Editing a nanobody against the sulfur carrier protein ThiS

The surface that this nanobody covered on ThiS, a sulfur carrier protein from Clostridia, ran across exposed beta strands, over the neighbouring loops and out along a glycine-rich tail. All structures were computed, and every effect on binding was judged from those models, with nothing measured.

Target sequence: MEIILNGEKEVLSEEKTVLQLLAGLELNPEVVTININGNVVPKGEYAAIKLTNGDEVDVLMFMGGGY

Starting nanobody: QVQLQESGGGLVQAGGSLRLSCAASERISSFLLMGWFRQGPGKEREFAAAIKISDGIAYYADSVKGRFTISRDNDKNTVYLQMNSLKPDDTAVYYCAASRGGIMDSGNENSPDLYWGQGTQVTVSS

Computed backbone of the complex, before any changes:
């Protein structure tokens, strides 16, 4: 399956939840902001939301002296 | 080579408003994110606001939510920060930032997809 990850095509070898995507990217779920198709995903939903073919997924981080 | 030019800084009374502008040397549609960081006296540079260029969705630090509004004008290659209800604690140098990726990290100056302006001073008097 294929998604648009941060504006670039990404091929996924298998179905993944948001949490599984983050684990594969080695990103801490507590410090990212996730947007799928224009909707911000609450952190409590990461394990339950499955990515579908053609999803536009933004994995964002805003880091400075605080967050 | 990406160049970001901030303007609109200055001195303002507490409770007042300012509007910052950041003009890019290339079309802003080439970036995933543009935004603003700020550095107050004796403080580390901190995130204030960002906007996803393609759809206009905005993200804010808790300290500025409800008072600051970020927007973009793709035709003018410019991002704006409207700052209302300013407090002395908002006094800082405000830096425009642009990123082709999803990470805006002021602590990593070597980020290859992250670009910074020179900064504009905002001073809020009590």
């Amino acid at each position: 399956m294929e998604i648009i990850l941060n504006g670039e095509k990404e091929v996924l070898s298998e179905e993944k939840t948001v949490l599984q995507l983050l684990a594969g990217l080695e990103l801490n779920p507590e410090v990212v902001t996730i947007n799928i198709n224009g909707n911000v995903v609450p952190k409590g939903e990461y394990a339950a939301i499955k990515l579908t073919n053609g999803d536009e997924v933004d994995v964002l981080m805003f880091m400075g002296g605080g967050y | 080579q990406v160049q970001l030019q901030e303007s609109g800084g200055g001195l303002v009374q507490a409770g007042g408003s300012l509007r910052l502008s950041c003009a890019a040397s290339e079309r802003i549609s080439s970036f995933l994110l543009m935004g603003w960081f700020r550095q107050g006296p004796g403080k580390e540079r901190e995130f204030a606001a960002a906007i996803k260029i393609s759809d206009g969705i905005a993200y804010y630090a808790d300290s500025v939510k409800g008072r600051f509004t970020i927007s973009r004008d793709n035709d003018k290659n410019t991002v704006y920060l409207q700052m209302n209800s300013l407090k002395p604690d908002d006094t800082a140098v405000y830096y425009c930032a642009a990123s082709r990726g999803g990470i805006m990290d002021s602590g990593n100056e070597n980020s290859p997809d992250l670009y910074w302006g020179q900064g504009t001073q905002v001073t809020v008097s009590s």

Residues are numbered sequentially along each chain, without an antibody numbering scheme. The target's last strand presented L60, M61, F62 and M63, with the acidic E56 and D58 just before them. The binder's third complementarity-determining loop, CDR3, paired with this strand through backbone hydrogen bonds. CDR1 lay against target N6, L60 and F62, while CDR2 reached from F62 to N35, G38 and the acidic pair. The binder's framework touched target F62 and G65. Each mutant was made from the best design so far, initially the starting nanobody, and compared with it.

1. After the edit Y to Q at position 59, in CDR2, the binder was predicted to hold the target about as tightly as before. The tyrosine had rested on target T33, L60 and F62 and hydrogen-bonded to N35. Glutamine kept only the contact with F62, so the ring's other contacts seemed dispensable in this setting. The tyrosine stayed.

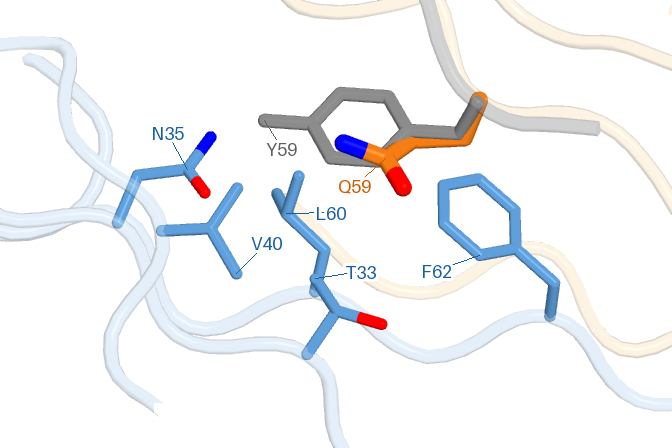
Y to Q at position 59, with the old side chain gray, the new one orange, and target residues including T33, N35, L60 and F62 blue. In every panel, a dashed line is a polar contact in that particular model; the discussion ignores those that don't recur across predictions.

2. One would have expected the mutant with G to N at position 102, in CDR3, to bind just as tightly as the best design so far. Asparagine preserved the backbone hydrogen bond to target M61 and added a side-chain bond to the backbone of V59. Elsewhere, binder Y59 reached target V40, but binder K52 lost its salt bridge to E56 and its packing on D58. Gains and losses may have cancelled, and the edit was dropped.

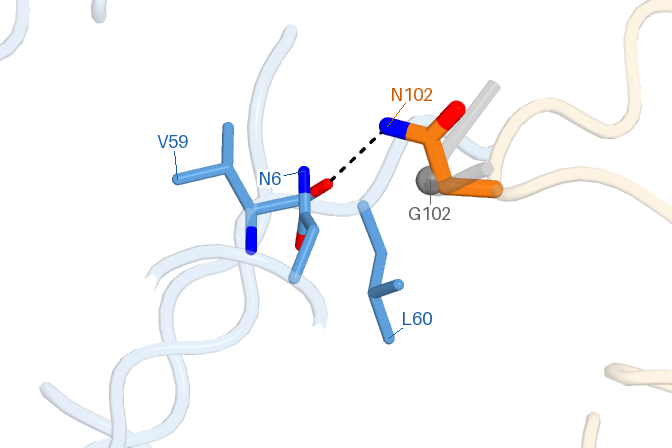
G to N at position 102, beside target N6, V59 and L60.

3. The edit Y to K at position 59 was computed to be strongly destabilizing for binding. The mutant could not be placed reliably on the target, leaving no new contacts to inspect. Since neutral glutamine had been tolerated, the likely difficulty was a positive charge beside the nonpolar target L60 and F62. The edit was discarded.

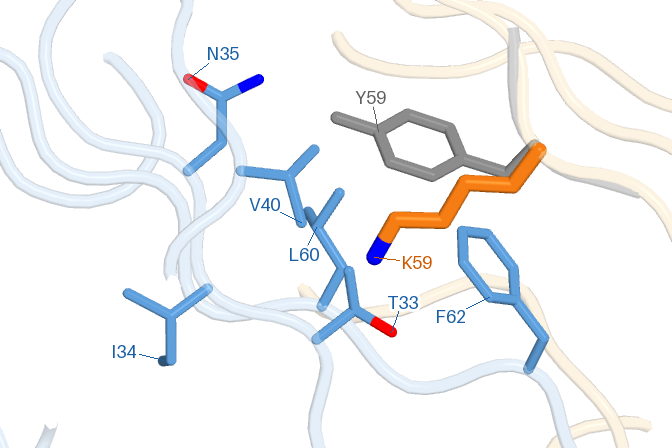
Y to K at position 59, laid onto the earlier design's pose near target T33, N35, L60 and F62.

4. With D to S at position 105, in CDR3, predicted binding was on par with that of the best design so far. Aspartate had lain against target M63. The shorter serine only grazed that methionine, while F37 of the binder's framework came into contact with it. The negative charge apparently mattered little, and the edit was not kept.

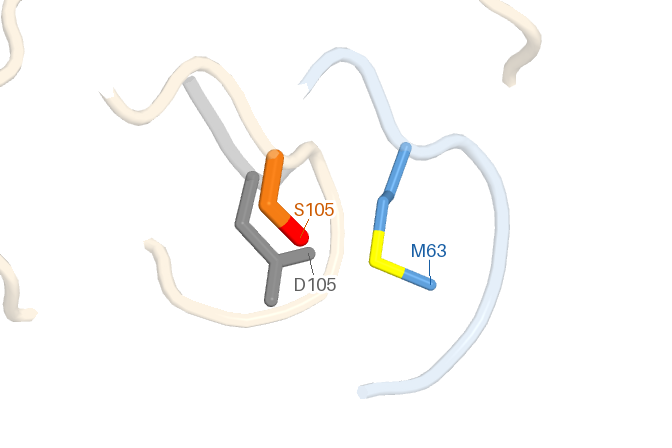
D to S at position 105, next to target M63.

5. When G to P at position 102 was introduced, modelled binding improved. Proline retained the backbone hydrogen bond to target M61 and set its ring against L60, while binder Y59 gained contact with target V40. Proline restricts the backbone and offers a nonpolar surface, which glycine and asparagine do far less, so it may have both steadied the loop and covered the leucine. This became the best design so far.

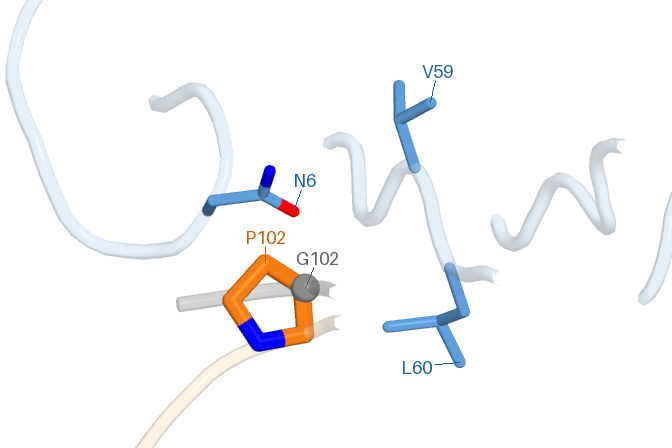
G to P at position 102, with target N6, V59 and L60.

6. With D to N at position 55 in CDR2, and P to G at position 102 and M to L at position 104 in CDR3, the binder plausibly bound less well, according to the prediction. Binder N55 just brushed target G38, where aspartate had made no steady contact. Leucine reproduced methionine's backbone bonds to target M61 and M63 and its contact with F62. Glycine gave up the packing on target L60. Undoing the proline probably contributed, but the blame could not be apportioned, and none of the edits was kept.

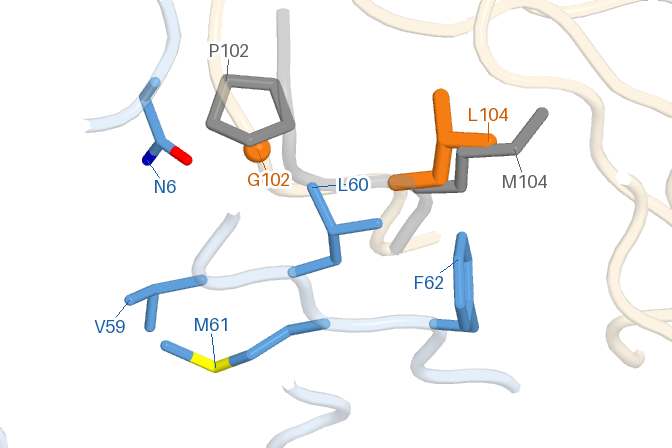
M to L at position 104 and P to G at position 102, along target V59 to F62.

7. After D to Y at position 105, the binder's predicted hold on the target was about unchanged. Tyrosine leaned on target M63 as aspartate had. An acid, a small polar residue and an aromatic ring had now fared alike, suggesting that this side chain contributed little. Aspartate remained.

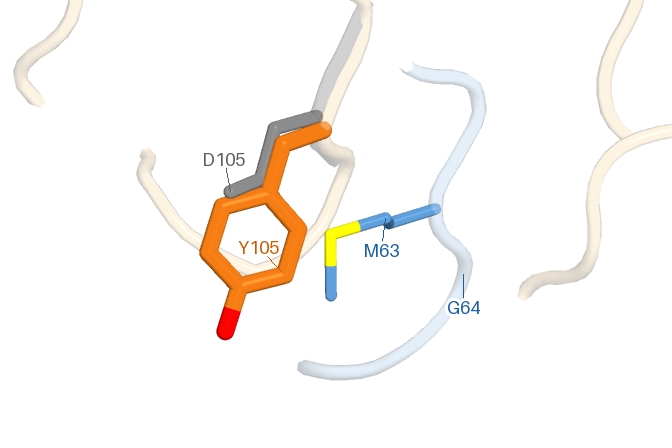
D to Y at position 105, near target M63 and G64.

8. The mutant combining L to F at position 33 in CDR1, I to N at position 57 in CDR2 and S to Y at position 106 in CDR3 was expected to bind far more weakly. Leucine had sat on target L60 and F62, isoleucine had covered G38, and serine had hydrogen-bonded to the backbone at M63 and G65. No dependable complex emerged. The new rings may have crowded the interface, though no single edit could be held responsible, and all were discarded.

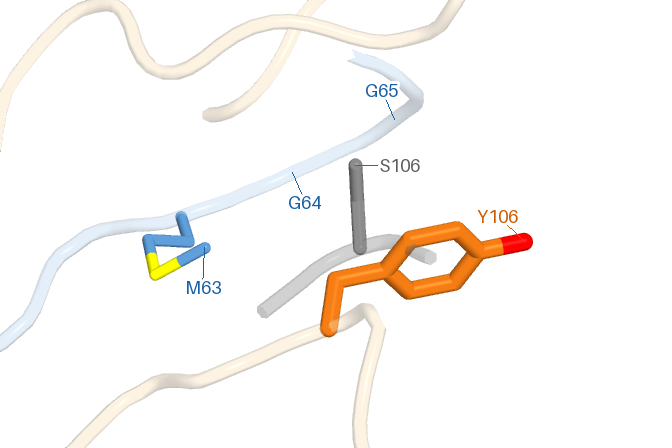
S to Y at position 106, beside target M63, G64 and G65.

9. The computed verdict on I to V at position 103, in CDR3, was that it destabilized binding. Valine still touched target M61, but the neighbouring binder P102 lost contact with target L60. Removing one methylene group may have let the loop settle less snugly along the strand. Isoleucine was retained.

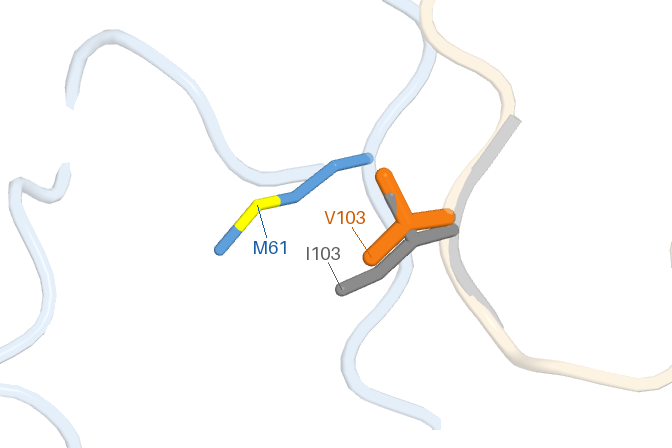
I to V at position 103, against target M61.

10. For M to F at position 104, modelled binding was weaker than that of the best design so far. Phenylalanine kept the backbone bonds to target M61 and M63 and the packing on F62, so the contacts did not explain the decline. Methionine may simply have fitted this spot better, and it stayed.

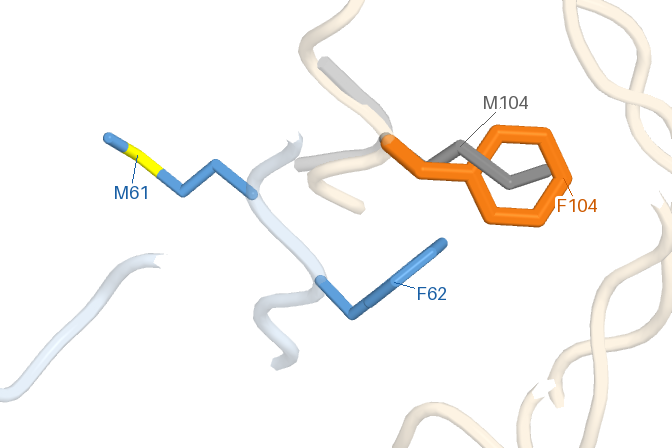
M to F at position 104, with target M61 and F62.

11. When L to I at position 33, A to D at position 50 in CDR2 and M to S at position 104 were introduced together, predicted binding weakened greatly. All the original residues had touched target F62, and the mutant had no trustworthy binding geometry. An acid beside that ring and the loss of methionine's nonpolar bulk were both reasonable suspects, as was the reshaped side chain at 33. The set was dropped.

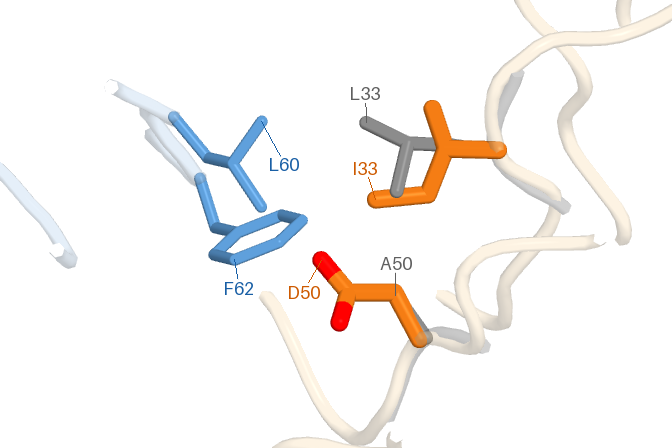
L to I at position 33 and A to D at position 50, laid onto the earlier design's pose by target L60 and F62.

12. With L to W at position 33 in place, the binder was predicted to bind much worse. Leucine had nestled against target L60 and F62, whereas the tryptophan mutant found no convincing placement. This edit stood alone, so it suggested that the site depended on leucine's size and shape more than on hydrophobicity as such. Leucine was kept.

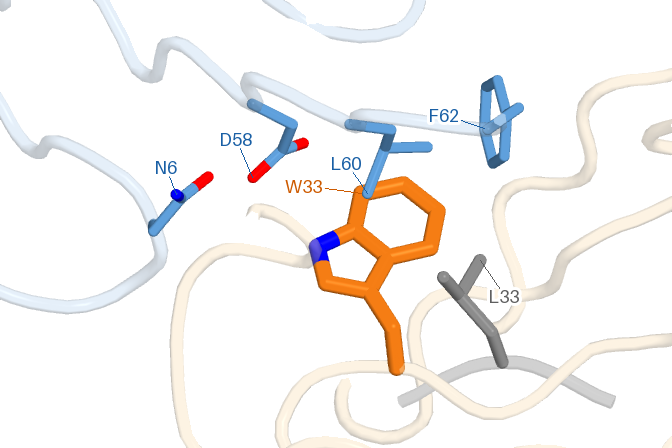
L to W at position 33, among target N6, D58, L60 and F62.

13. After I to Y at position 57, the modelled binder held the target more tightly than the best design so far. Isoleucine had touched only target G38, while tyrosine covered G38 and extended to V40. Glycine leaves its backbone exposed, and a flat ring probably suited that open surface. The mutant became the new best design so far.

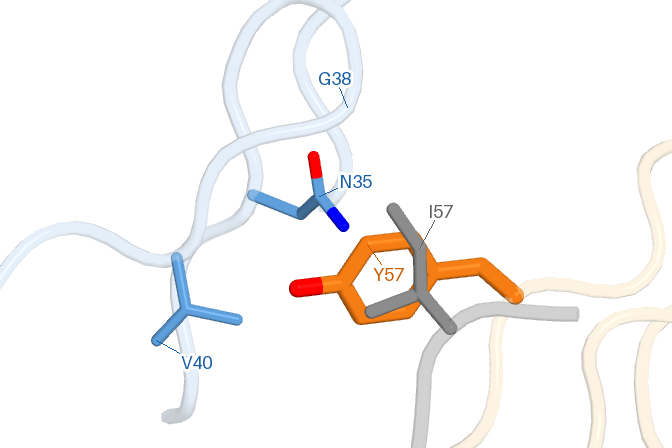
I to Y at position 57, near target N35, G38 and V40.

14. One would have expected the mutant with L to M at position 33, D to F at position 105 and S to Y at position 106 to bind far more weakly. The old residues had met target L60, F62, M63 and G65, but the new complex was too uncertain to read. Position 105 had already tolerated a ring, so suspicion fell more on 33 and 106, without separating them. Nothing was carried forward.

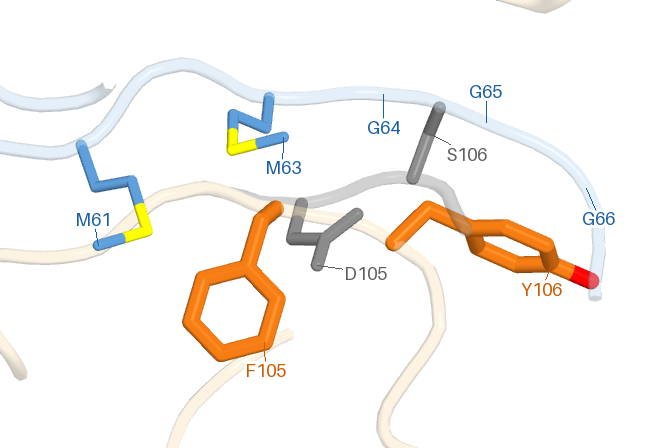
S to Y at position 106 and D to F at position 105, along target M61 and M63 to G66.

15. The edit K to N at position 52, in CDR2, was predicted to be destabilizing for binding. Lysine had packed against target D58 and formed a salt bridge with it, whereas asparagine offered only a hydrogen bond. The lost charge attraction probably mattered while the binder's own acidic D55 remained nearby. The edit was set aside.

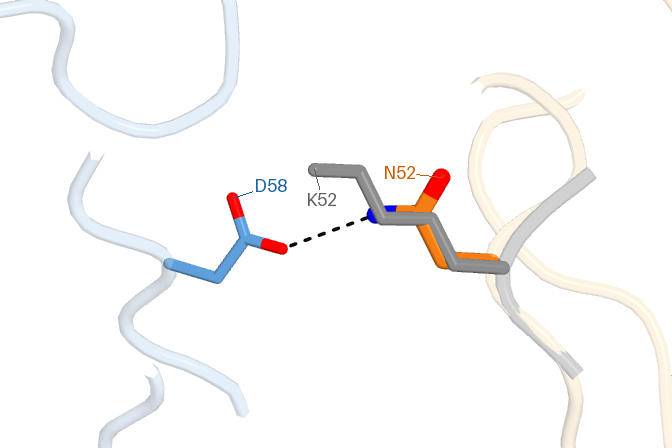
K to N at position 52, facing target D58.

16. With D to N at position 55 alone, computed binding was weaker than that of the best design so far. Aspartate had sat close to the like charge of target D58, and asparagine removed that repulsion but made no steady contact. Relief of repulsion should have helped, so the contacts left this result unexplained. The edit was not adopted.

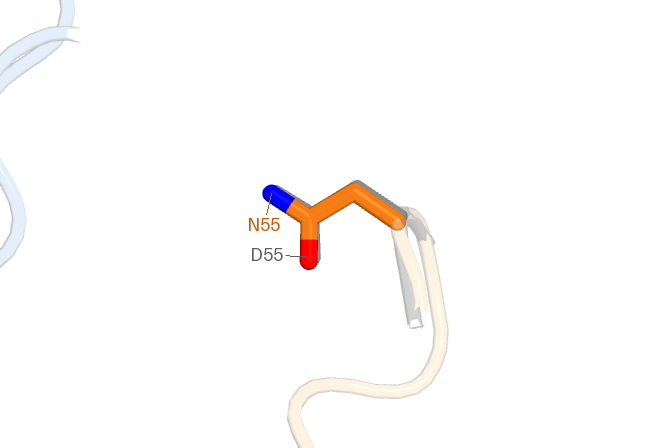
D to N at position 55, with no target residue near enough to be drawn.

17. When K to N at position 52, D to N at position 55 and E to P at position 109 in CDR3 were introduced together, predicted binding improved. Binder N52 replaced the salt bridge to target D58 with a hydrogen bond, and N55 now hydrogen-bonded to E56 and D58. Binder Y57 exchanged target V40 for N35 and N37, while binder L33 lost contact with F62. Position 109 had no steady contact before or after. Each asparagine alone had been unfavorable, so they may have worked as a pair, removing a positive and a negative charge together. The proline, never tested alone, could also have acted through loop shape. This became the best design so far.

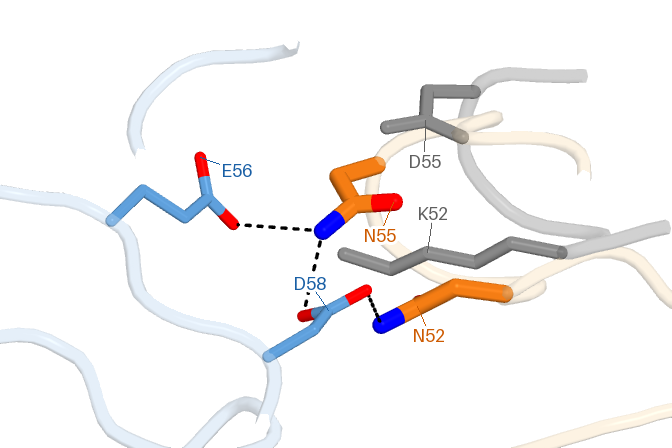
D to N at position 55 and K to N at position 52, opposite target E56 and D58.

18. With Y to G at position 59, the binder was expected to bind far worse. Tyrosine had by then spanned target T33, N35, D58, L60 and F62, with a hydrogen bond to D58. The glycine mutant yielded no credible complex. Glutamine had sufficed in the starting design, so the position seemed to need a substantial uncharged side chain, though not necessarily a ring. Tyrosine stayed.

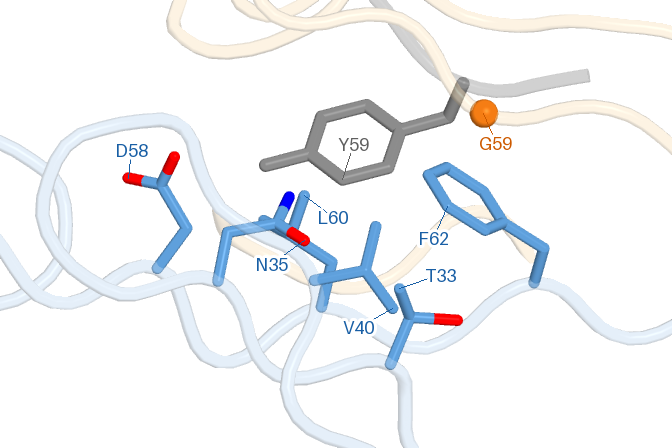
Y to G at position 59, with target T33, N35, D58, L60 and F62.

The best design overall was mutant 17, which was predicted to bind far better than the starting nanobody, with a confidently modelled interface. It carried K to N at position 52, D to N at position 55, I to Y at position 57, G to P at position 102 and E to P at position 109.

Final nanobody: QVQLQESGGGLVQAGGSLRLSCAASERISSFLLMGWFRQGPGKEREFAAAINISNGYAYYADSVKGRFTISRDNDKNTVYLQMNSLKPDDTAVYYCAASRGPIMDSGNPNSPDLYWGQGTQVTVSS

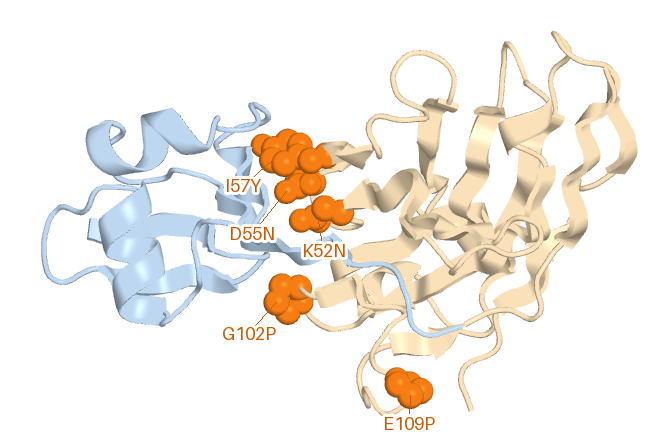
The final complex, with the target pale blue, the binder pale orange and the side chains that differ from the start as orange spheres.

The predictions favored a binder that paired its CDR3 backbone with target M61, M63 and G65 and fitted nonpolar side chains closely around L60, M61 and F62. On the binder, that meant proline at 102, isoleucine at 103, methionine at 104 and leucine at 33, with a substantial neutral residue such as tyrosine at 59. Tyrosine at 57 was preferred over target G38. Facing target E56 and D58, asparagines at 52 and 55 were favored only when introduced together and with proline at 109. Position 105 was permissive.

The predictions argued against lysine or glycine at 59, tryptophan at 33, valine at 103, phenylalanine at 104, and either CDR2 asparagine alone. Other replacements at 33, aspartate at 50, asparagine at 57, serine at 104 and tyrosine at 106 appeared only in unfavorable combinations, so the case against each was less certain.